The starting design is a 124-residue nanobody (VHH) modelled against ferrous iron transport protein A from Bacillota. Its CDR3 lies across a helix and the neighbouring strands of the target, while CDR1, CDR2 and the framework meet the adjoining loops.

Target sequence: MTDLFSLTRLEPGYSARISGLNACGEMRRRLQDIGFIPGTAVTCLQRSPLGDPTAYRIRGTVIALRREDAKNILLAKEASHEK

Starting nanobody sequence: ELQLVESGGGLVQAGGSLTVSCAASGRTDSIFDMGWSRQAPGKERELVAGIKDDGSLKYADSVKGRFTISRDNAKNTLYLQMNSLKPEDTAMYYCAAVIVRNRNGLIRRMNSYWGQGTQVTVSG

Computed backbone of the complex, before any changes:
């Protein structure tokens, strides 16, 4: 089973919209407070020179997430190329 | 700001060994991942080895079994032991660090730092 369209598949320079979260409890609430809610746009900015974590822009804020966290953030079916 | 200074590069014969070091100073009370990248003339910079704050290791396939990364947290010094060196390992070796500041759970902040590099030349 793959992570359907998780944030980990978004490459630097690309944007997508959040479709949902594969998390529950406090983890889910924290992600939602940051802005990972359906419809919000997220842009992948750059990967760490060490390959993990990855920096994203969401709601005008830059945050870094390790793969273990990003895999629980689901994207809409088609990630769009950054226009 | 976090400063990284590499040392230990030099000329070595093929099949030989060399250890390069990277001393970190400044923001050393921060939690950070560290690693080594290299760049040969005319090629893209590539990750060689990394070590996360939790001790997890990563190596490029081209160096597995030959190179060993380690970190002395008391001295904030990163090491790369290079054995069985080949001419293809000739490159400028750069130390990198990524500061992970936010420890309130999910959110991590990323600040990346690079050293000036140390040259490793492997003669055949």
């Amino acid at each position: 089973m793959t992570d359907l369209f998780s944030l980990t598949r978004l490459e630097p320079g690309y944007s997508a919209r959040i479709s949902g979260l594969n998390a529950c409890g406090e983890m889910r609430r924290r992600l939602q407070d940051i802005g990972f809610i359906p419809g919000t746009a997220v842009t992948c900015l750059q990967r760490s020179p060490l390959g993990d974590p990855t920096a994203y822009r969401i709601r005008g804020t830059v945050i870094a997430l390790r793969r273990e966290d990003a895999k629980n953030i689901l994207l809409a079916k088609e990630a769009s190329h950054e226009k | 700001e976090l400063q990284l200074v590499e040392s230990g590069g030099g000329l070595v014969q093929a099949g030989g060994s060399l250890t390069v070091s990277c001393a970190a100073s400044g923001r050393t009370d921060s939690i950070f991942d560290m690693g080594w990248s290299r760049q040969a003339p005319g090629k893209e910079r590539e990750l060689v080895a990394g070590i996360k704050d939790d001790g997890s290791l990563k190596y490029a396939d081209s160096v597995k079994g030959r190179f060993t990364i380690s970190r002395d947290n008391a001295k904030n010094t990163l090491y790369l032991q290079m054995n069985s060196l080949k001419p293809e390992d000739t490159a400028m070796y750069y130390c990198a660090a990524v500061i992970v500041r936010n420890r309130n759970g999910l959110i991590r902040r990323m600040n990346s730092y690079w050293g000036q590099g140390t040259q490793v030349t492997v003669s055949g």

Every structure and outcome described here is computed, and none rests on a binding measurement. Residues are numbered sequentially along each chain, not by an antibody scheme.

In CDR3, Leu106 and Ile107 cover a largely nonpolar target patch of Met27, Arg30, Leu31, Ile34 and Ile63, and Met110 sits among target Gln46, Ser48, Pro53, Ala55 and Ala64. Binder Leu47, Val98, Ser112 and Trp114 gather around the target's Pro49–Leu50 loop. Salt bridges join binder Asp33 and Asp53 to target Arg66, and binder Lys52 to target Asp52. Each design below is made from, and compared with, the best so far, called the parent.

## Design 1: Asp33Glu + Ala96Thr + Val98Glu

In the parent, Asp33 of CDR1 pairs with target Arg66. In CDR3, Ala96 grazes target Leu50 and Val98 rests against Pro49 and Leu50. The design is disfavored by the calculation. It has no reliable pose to inspect, but a charge beside the nonpolar loop or a longer acid at position 33 could be responsible.

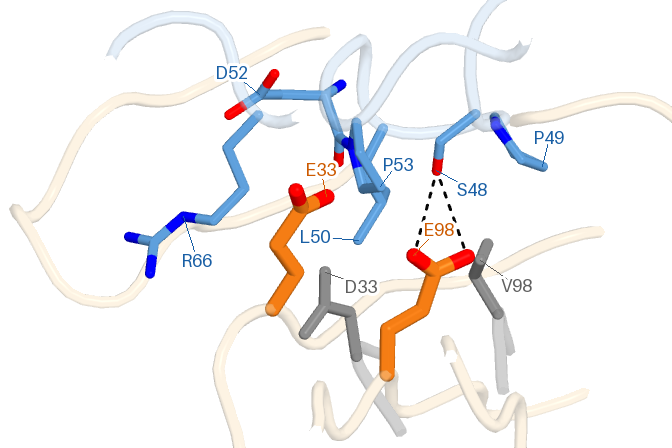
Asp33Glu and Val98Glu near target Pro49, Leu50 and Arg66, with old side chains in gray, new ones in orange and target residues in blue. The close-ups each come from a single predicted structure, whose polar contacts are dashed; the text follows the consensus of the predictions, so the two can differ.

## Design 2: Arg108Phe + Ser112Thr

Arg108 in CDR3 makes a backbone hydrogen bond with target Ala64 but lies near the like-charged Arg66, and Ser112 touches target Pro49. The pair comes out ahead in the prediction and is carried forward. Phe108 lies against target Ile34, while Thr112 keeps the proline contact. Trading charge repulsion for nonpolar contact plausibly helps, although the two substitutions are not tested separately.

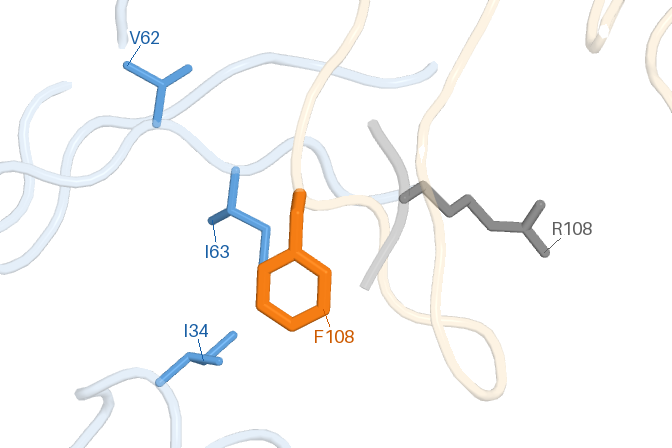
Arg108Phe beside target Ile34, Val62 and Ile63, with the old binder laid onto the new pose.

## Design 3: Phe108Thr

This substitution removes the ring that contacts target Ile34. Predicted binding is essentially unchanged, and the parent keeps Phe108. Thr108 only brushes target Val62, which suggests that the ring is dispensable at this stage and that losing the arginine may have mattered more in design 2.

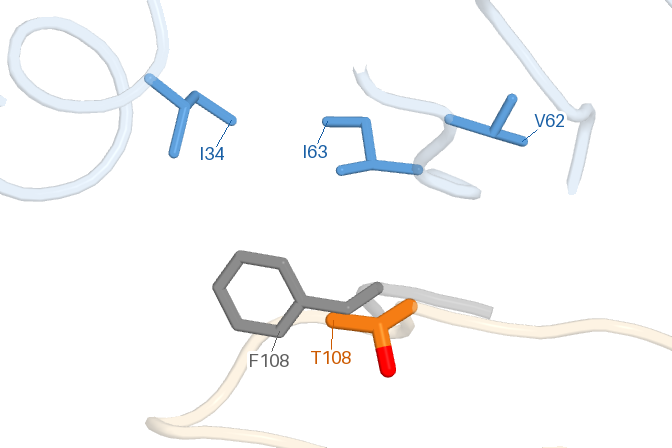
Phe108Thr with target Ile34, Val62 and Ile63.

## Design 4: Phe32Met + Asp33Pro + Arg109Asn

In CDR1, Phe32 contacts target Pro53 and Arg66, and Asp33 touches target Leu50 while pairing with Arg66. Binder Arg109 has no consistent partner. The result is a far poorer predicted binder, which the model cannot place with confidence. Proline cannot form the salt bridge and restricts the backbone, a likely cost, though the other substitutions may contribute.

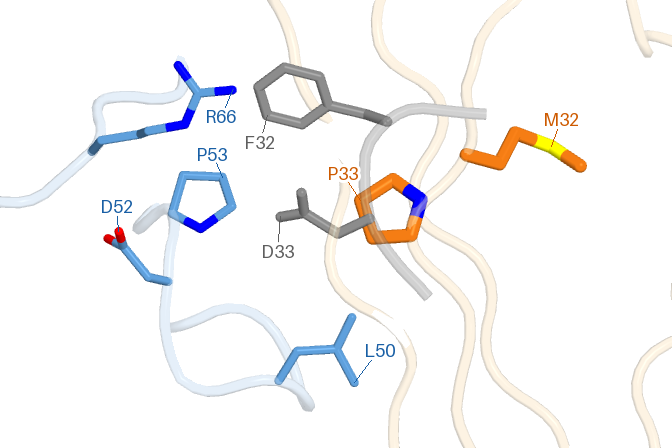
Asp33Pro and Phe32Met near target Leu50, Pro53 and Arg66.

## Design 5: Gly35Ile + Asn104Trp + Ile107Leu

Gly35 in CDR1 scarcely reaches target Leu50. In CDR3, Asn104 touches target Arg30 and hydrogen-bonds to it through the backbone, and Ile107 contacts target Pro53 and Ala64. By the model, this design is more likely to bind, and it becomes the parent.

Ile35 meets target Pro49 and Leu50, plausibly filling space that glycine left empty. Trp104 and Leu107 retain the backbone bonds to target Arg30 and Ala64. Elsewhere, binder Lys58 and Arg109 gain hydrogen bonds to the target backbone at Leu50 and Val62, while Lys52 loses both its salt bridge and its proximity to target Arg66. No single substitution can be credited.

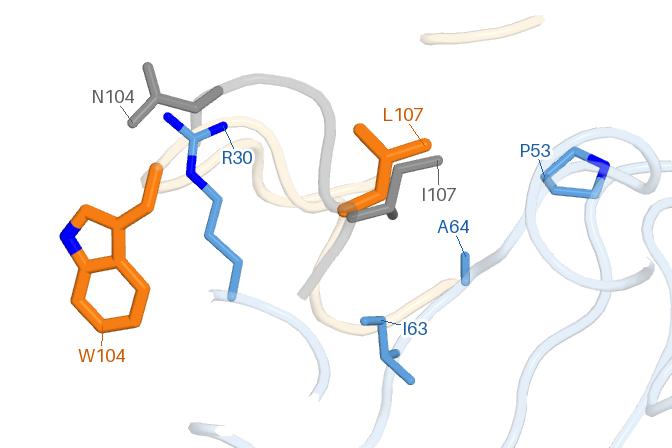
Ile107Leu and Asn104Trp with target Arg30, Pro53, Ile63 and Ala64.

## Design 6: Phe108Ile

The parent's Phe108 now touches target Ile34 and Thr61. Isoleucine is strongly disfavored by the calculation and yields no dependable pose. The ring may matter more in this parent than in the one that tolerated threonine, but no contacts are available to explain the difference.

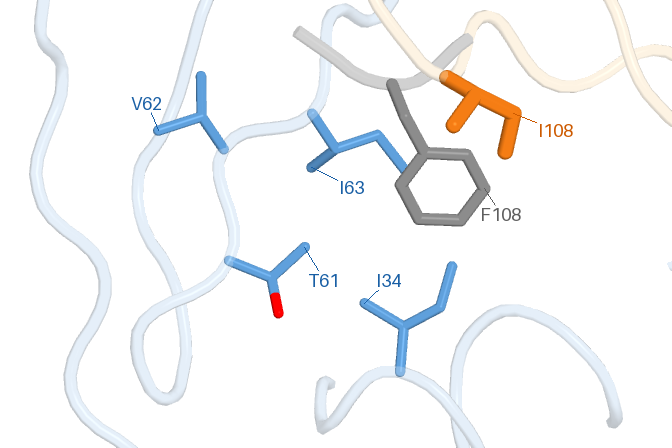
Phe108Ile near target Ile34, Thr61, Val62 and Ile63.

## Design 7: Arg103Trp + Met110Tyr

Arg103 in CDR3 makes no lasting target contact, whereas Met110 nestles among target Gln46, Arg47, Ser48, Pro53, Ala55 and Ala64. The design comes out far behind in the prediction. Trp103 finds no steady partner. Tyr110 hydrogen-bonds to the backbone of target Ser48 but lacks the contacts with Arg47 and Pro53, so the rigid ring may fit this parent less well than flexible methionine.

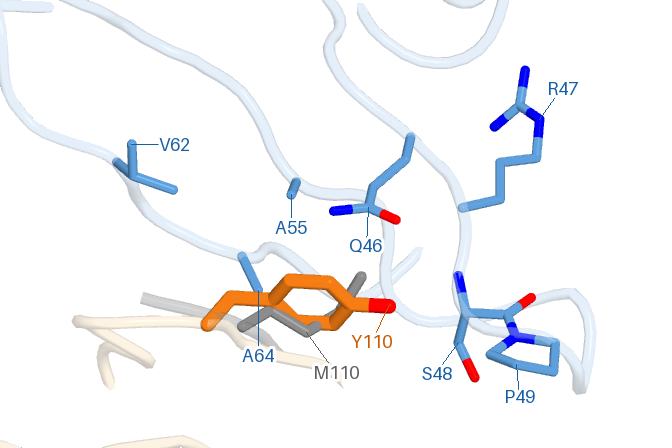
Met110Tyr among target Gln46, Ser48, Ala55 and Ala64.

## Design 8: Arg103Trp + Phe108Ile + Arg109Lys

Of these CDR3 residues, Arg103 has no regular partner, Phe108 touches target Ile34 and Thr61, and Arg109 pairs its backbone with target Val62. The model rates the design much less likely to bind and gives no trustworthy pose. Phe108Ile is heavily penalized alone in the same parent and may suffice to explain the loss.

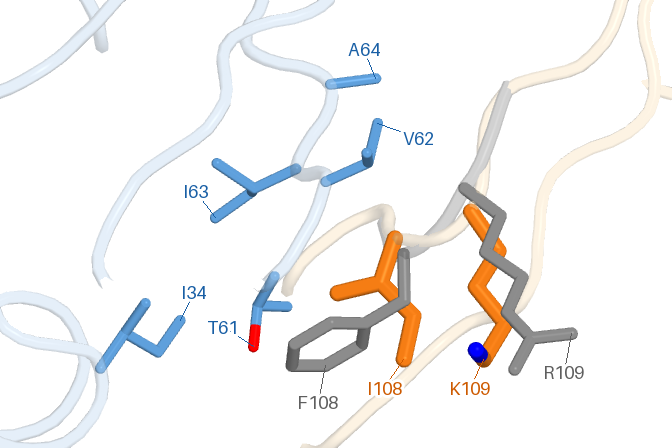
Phe108Ile and Arg109Lys near target Ile34, Thr61 and Val62.

## Design 9: Leu107Val + Met110Tyr

Leu107 lies against target Ala64 and shares a backbone hydrogen bond with it, while Met110 occupies the neighbouring site around target Ala55. This is a much poorer predicted binder. Val107 contacts target Pro53 and Arg66 instead, and Tyr110 hydrogen-bonds to target Gln46 and the Ser48 backbone. The backbone bonds to target Ala64 and Val62 both disappear, suggesting that the new polar contacts do not compensate for loosened strand pairing.

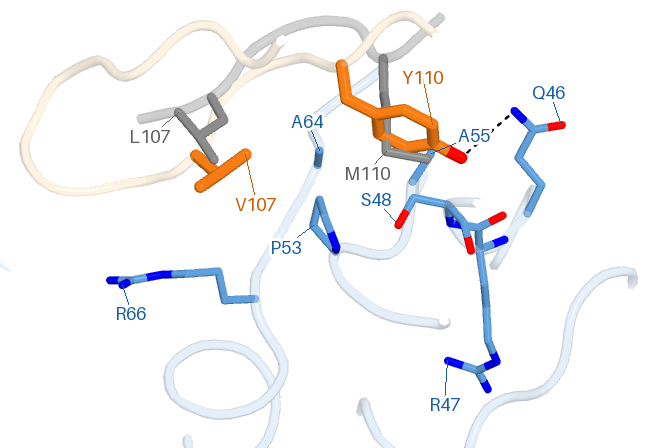
Met110Tyr and Leu107Val with target Gln46, Ser48, Pro53, Ala64 and Arg66.

## Design 10: Phe32His + Ile35Met + Gly105Glu

Phe32 rests on target Pro53 and Arg66, Ile35 covers target Pro49 and Leu50, and Gly105 skims target Arg30. The calculation disfavors the combination. Glu105 gains a salt bridge to Arg30 and Met35 keeps the loop contacts, but His32 hardly reaches its partners. Lost aromatic packing may outweigh the new charge pair.

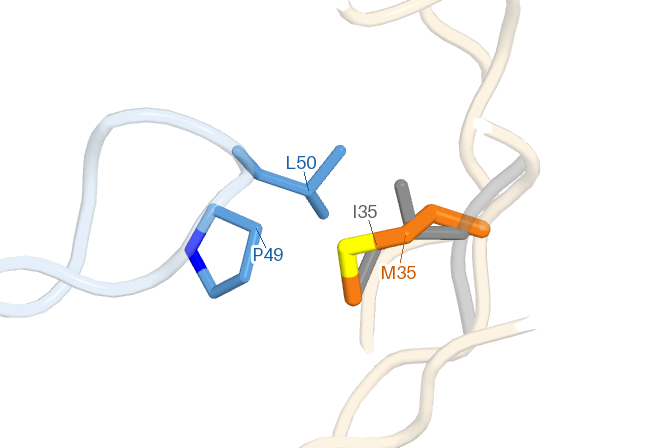
Ile35Met beside target Pro49 and Leu50.

## Design 11: Ile35Leu

Here the residue against target Pro49 and Leu50 changes alone. Leucine is favored by the calculation and enters the parent. It touches the same two residues, so the contacts do not explain the gain. Branching farther from the backbone may give a more comfortable fit.

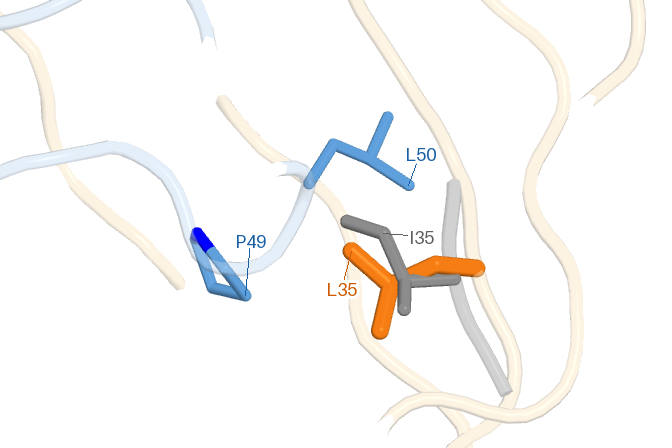
Ile35Leu beside target Pro49 and Leu50.

## Design 12: Phe108Ile

In the Leu35 parent, Phe108 still contacts target Ile34 and Thr61. The substitution falls far behind in the prediction. Ile108 touches target Ile63 instead, and binder Leu106, Met110 and Thr112 lose contact with target Arg30, Gln46 and Pro49, respectively. Despite some new packing nearby, this suggests an unfavorable shift along CDR3.

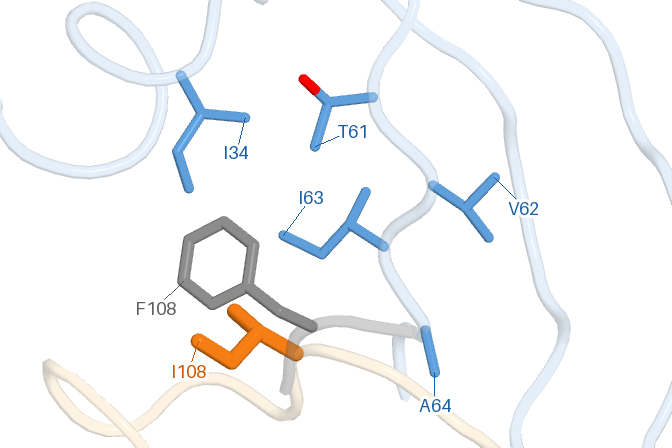
Phe108Ile with target Ile34, Thr61, Ile63 and Ala64.

## Design 13: Leu106Tyr

Leu106 in CDR3 sits among target Met27, Arg30, Ile34 and Ile63. With tyrosine, the nanobody is far less likely to bind, by the model. Tyr106 hydrogen-bonds to the backbone of target Arg30 but no longer reaches Met27 or Ile63. The larger, more polar side chain probably cannot settle between helix and strand.

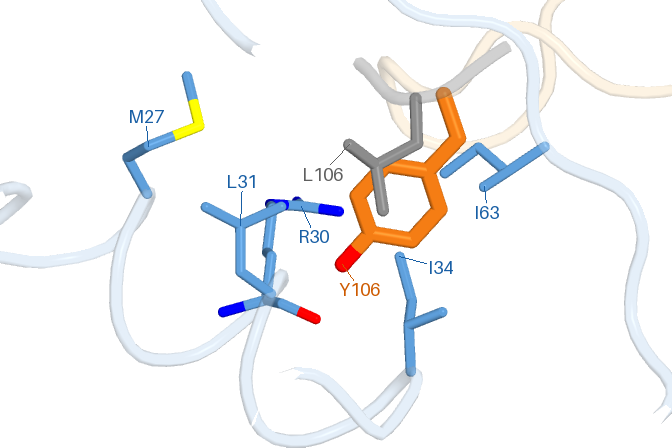
Leu106Tyr among target Met27, Arg30, Leu31, Ile34 and Ile63.

## Design 14: Lys52Phe + Arg103Trp + Met110Tyr

Lys52 in CDR2 now only grazes target Leu50, Arg103 has no stable contact, and Met110 fills the site around target Ala55 and Ala64. The design is a better predicted binder, and all three substitutions are kept. Phe52 lies against target Leu50 and Asp52, Trp103 reaches target Arg30, and Tyr110 retains most of methionine's contacts. Backbone hydrogen bonds to target Arg30 and Val62 are lost.

Arg103Trp + Met110Tyr is strongly disfavored in design 7, so its effect appears to depend on context. Phe52, Leu35 or both may seat the binder in a way that accommodates the rings.

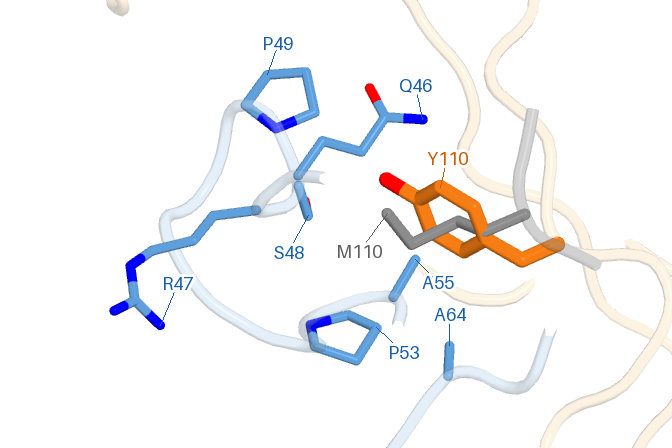
Met110Tyr among target Gln46, Pro53, Ala55 and Ala64.

## Design 15: Met34Leu + Trp104Gly + Leu107Val

Met34 in CDR1 lightly touches target Leu50, Trp104 leans on target Arg30, and Leu107 contacts target Pro53 and Ala64. The calculation strongly disfavors this set. Leu34 remains marginal, Gly104 makes a backbone hydrogen bond to Arg30, and Val107 keeps leucine's contacts while adding target Arg66. Binder Phe108 and Tyr110 lose target Thr61 and Gln46, but these modest changes do not readily explain so large a drop.

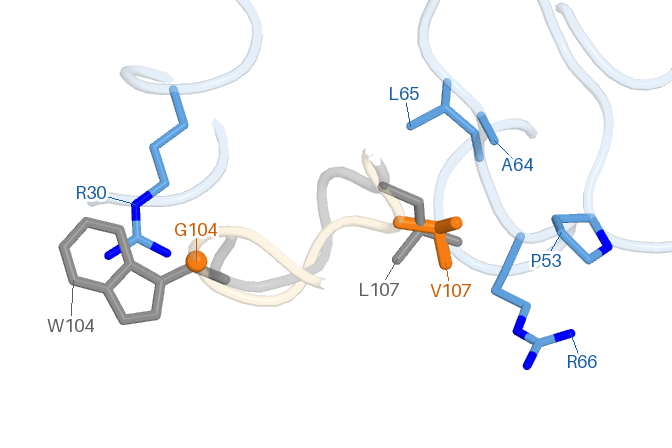
Leu107Val and Trp104Gly with target Arg30, Pro53, Ala64 and Arg66.

## Design 16: Trp104Gly

This substitution alone removes the Trp104 side chain from target Arg30. It comes out ahead in the prediction and is retained. Gly104 restores the backbone hydrogen bond to Arg30, and binder Leu106 gains contact with target Ile34. Glycine's flexibility may let the loop settle while Trp103 covers the arginine. The loss in design 15 therefore points to Met34Leu or Leu107Val, the latter also present in the disfavored design 9.

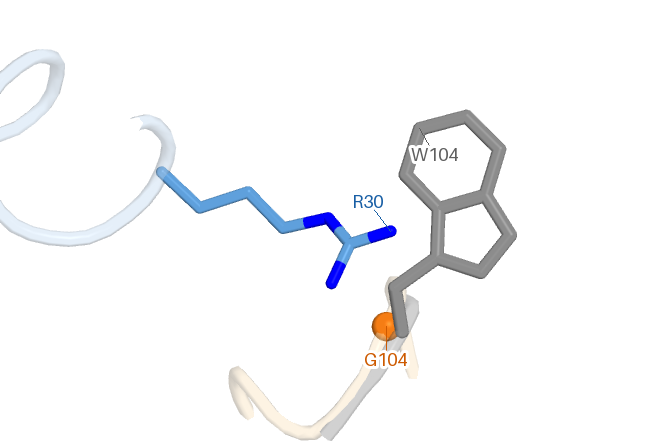
Trp104Gly beside target Arg30.

## The resulting interface

Design 16 is the best overall, a far better predicted binder than the start, with a confidently modelled interface.

Its sequence: ELQLVESGGGLVQAGGSLTVSCAASGRTDSIFDMLWSRQAPGKERELVAGIFDDGSLKYADSVKGRFTISRDNAKNTLYLQMNSLKPEDTAMYYCAAVIVRNWGGLLFRYNTYWGQGTQVTVSG

Relative to the start, it carries Gly35Leu + Lys52Phe + Arg103Trp + Asn104Gly + Ile107Leu + Arg108Phe + Met110Tyr + Ser112Thr.

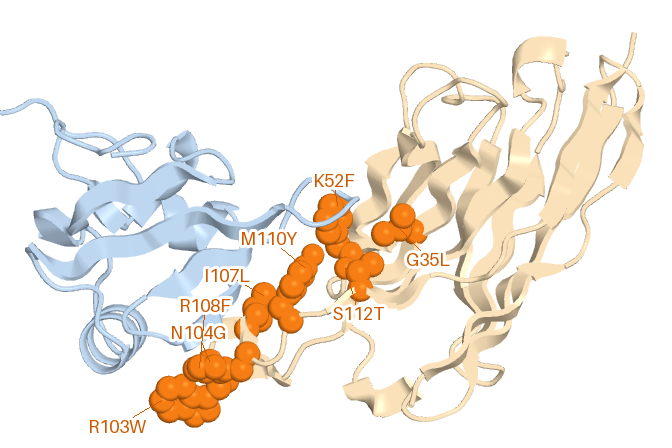
The whole final complex, with the target in pale blue, the binder in pale orange and side chains that differ from the start as orange spheres.

The predictions favor a largely nonpolar cradle for target Pro49 and Leu50, built from binder Leu35, Leu47, Phe52, Thr112 and Trp114, with leucine preferred to isoleucine at position 35. At target Arg66, the best design retains the binder's acidic Asp33 and Asp53 and aromatic Phe32.

Along CDR3, they favor glycine at 104 beside Trp103 at target Arg30, leucine at 106 between helix and strand, and leucine at 107 with its backbone bonded to target Ala64. Phenylalanine is strongly preferred to isoleucine at 108, although threonine is tolerated in an early parent. Position 110 takes a large, mostly nonpolar side chain, with tyrosine favored only in designs that also carry Leu35, Phe52 and Trp103.

The clearest things to avoid, by the model, are tyrosine at 106 and isoleucine at 108. Valine at 107, an acid at 98 and replacements of Phe32 or Asp33 are also suspect, though tested only in combination. An added hydrogen bond or salt bridge does not ensure better predicted binding when existing packing is lost along the way.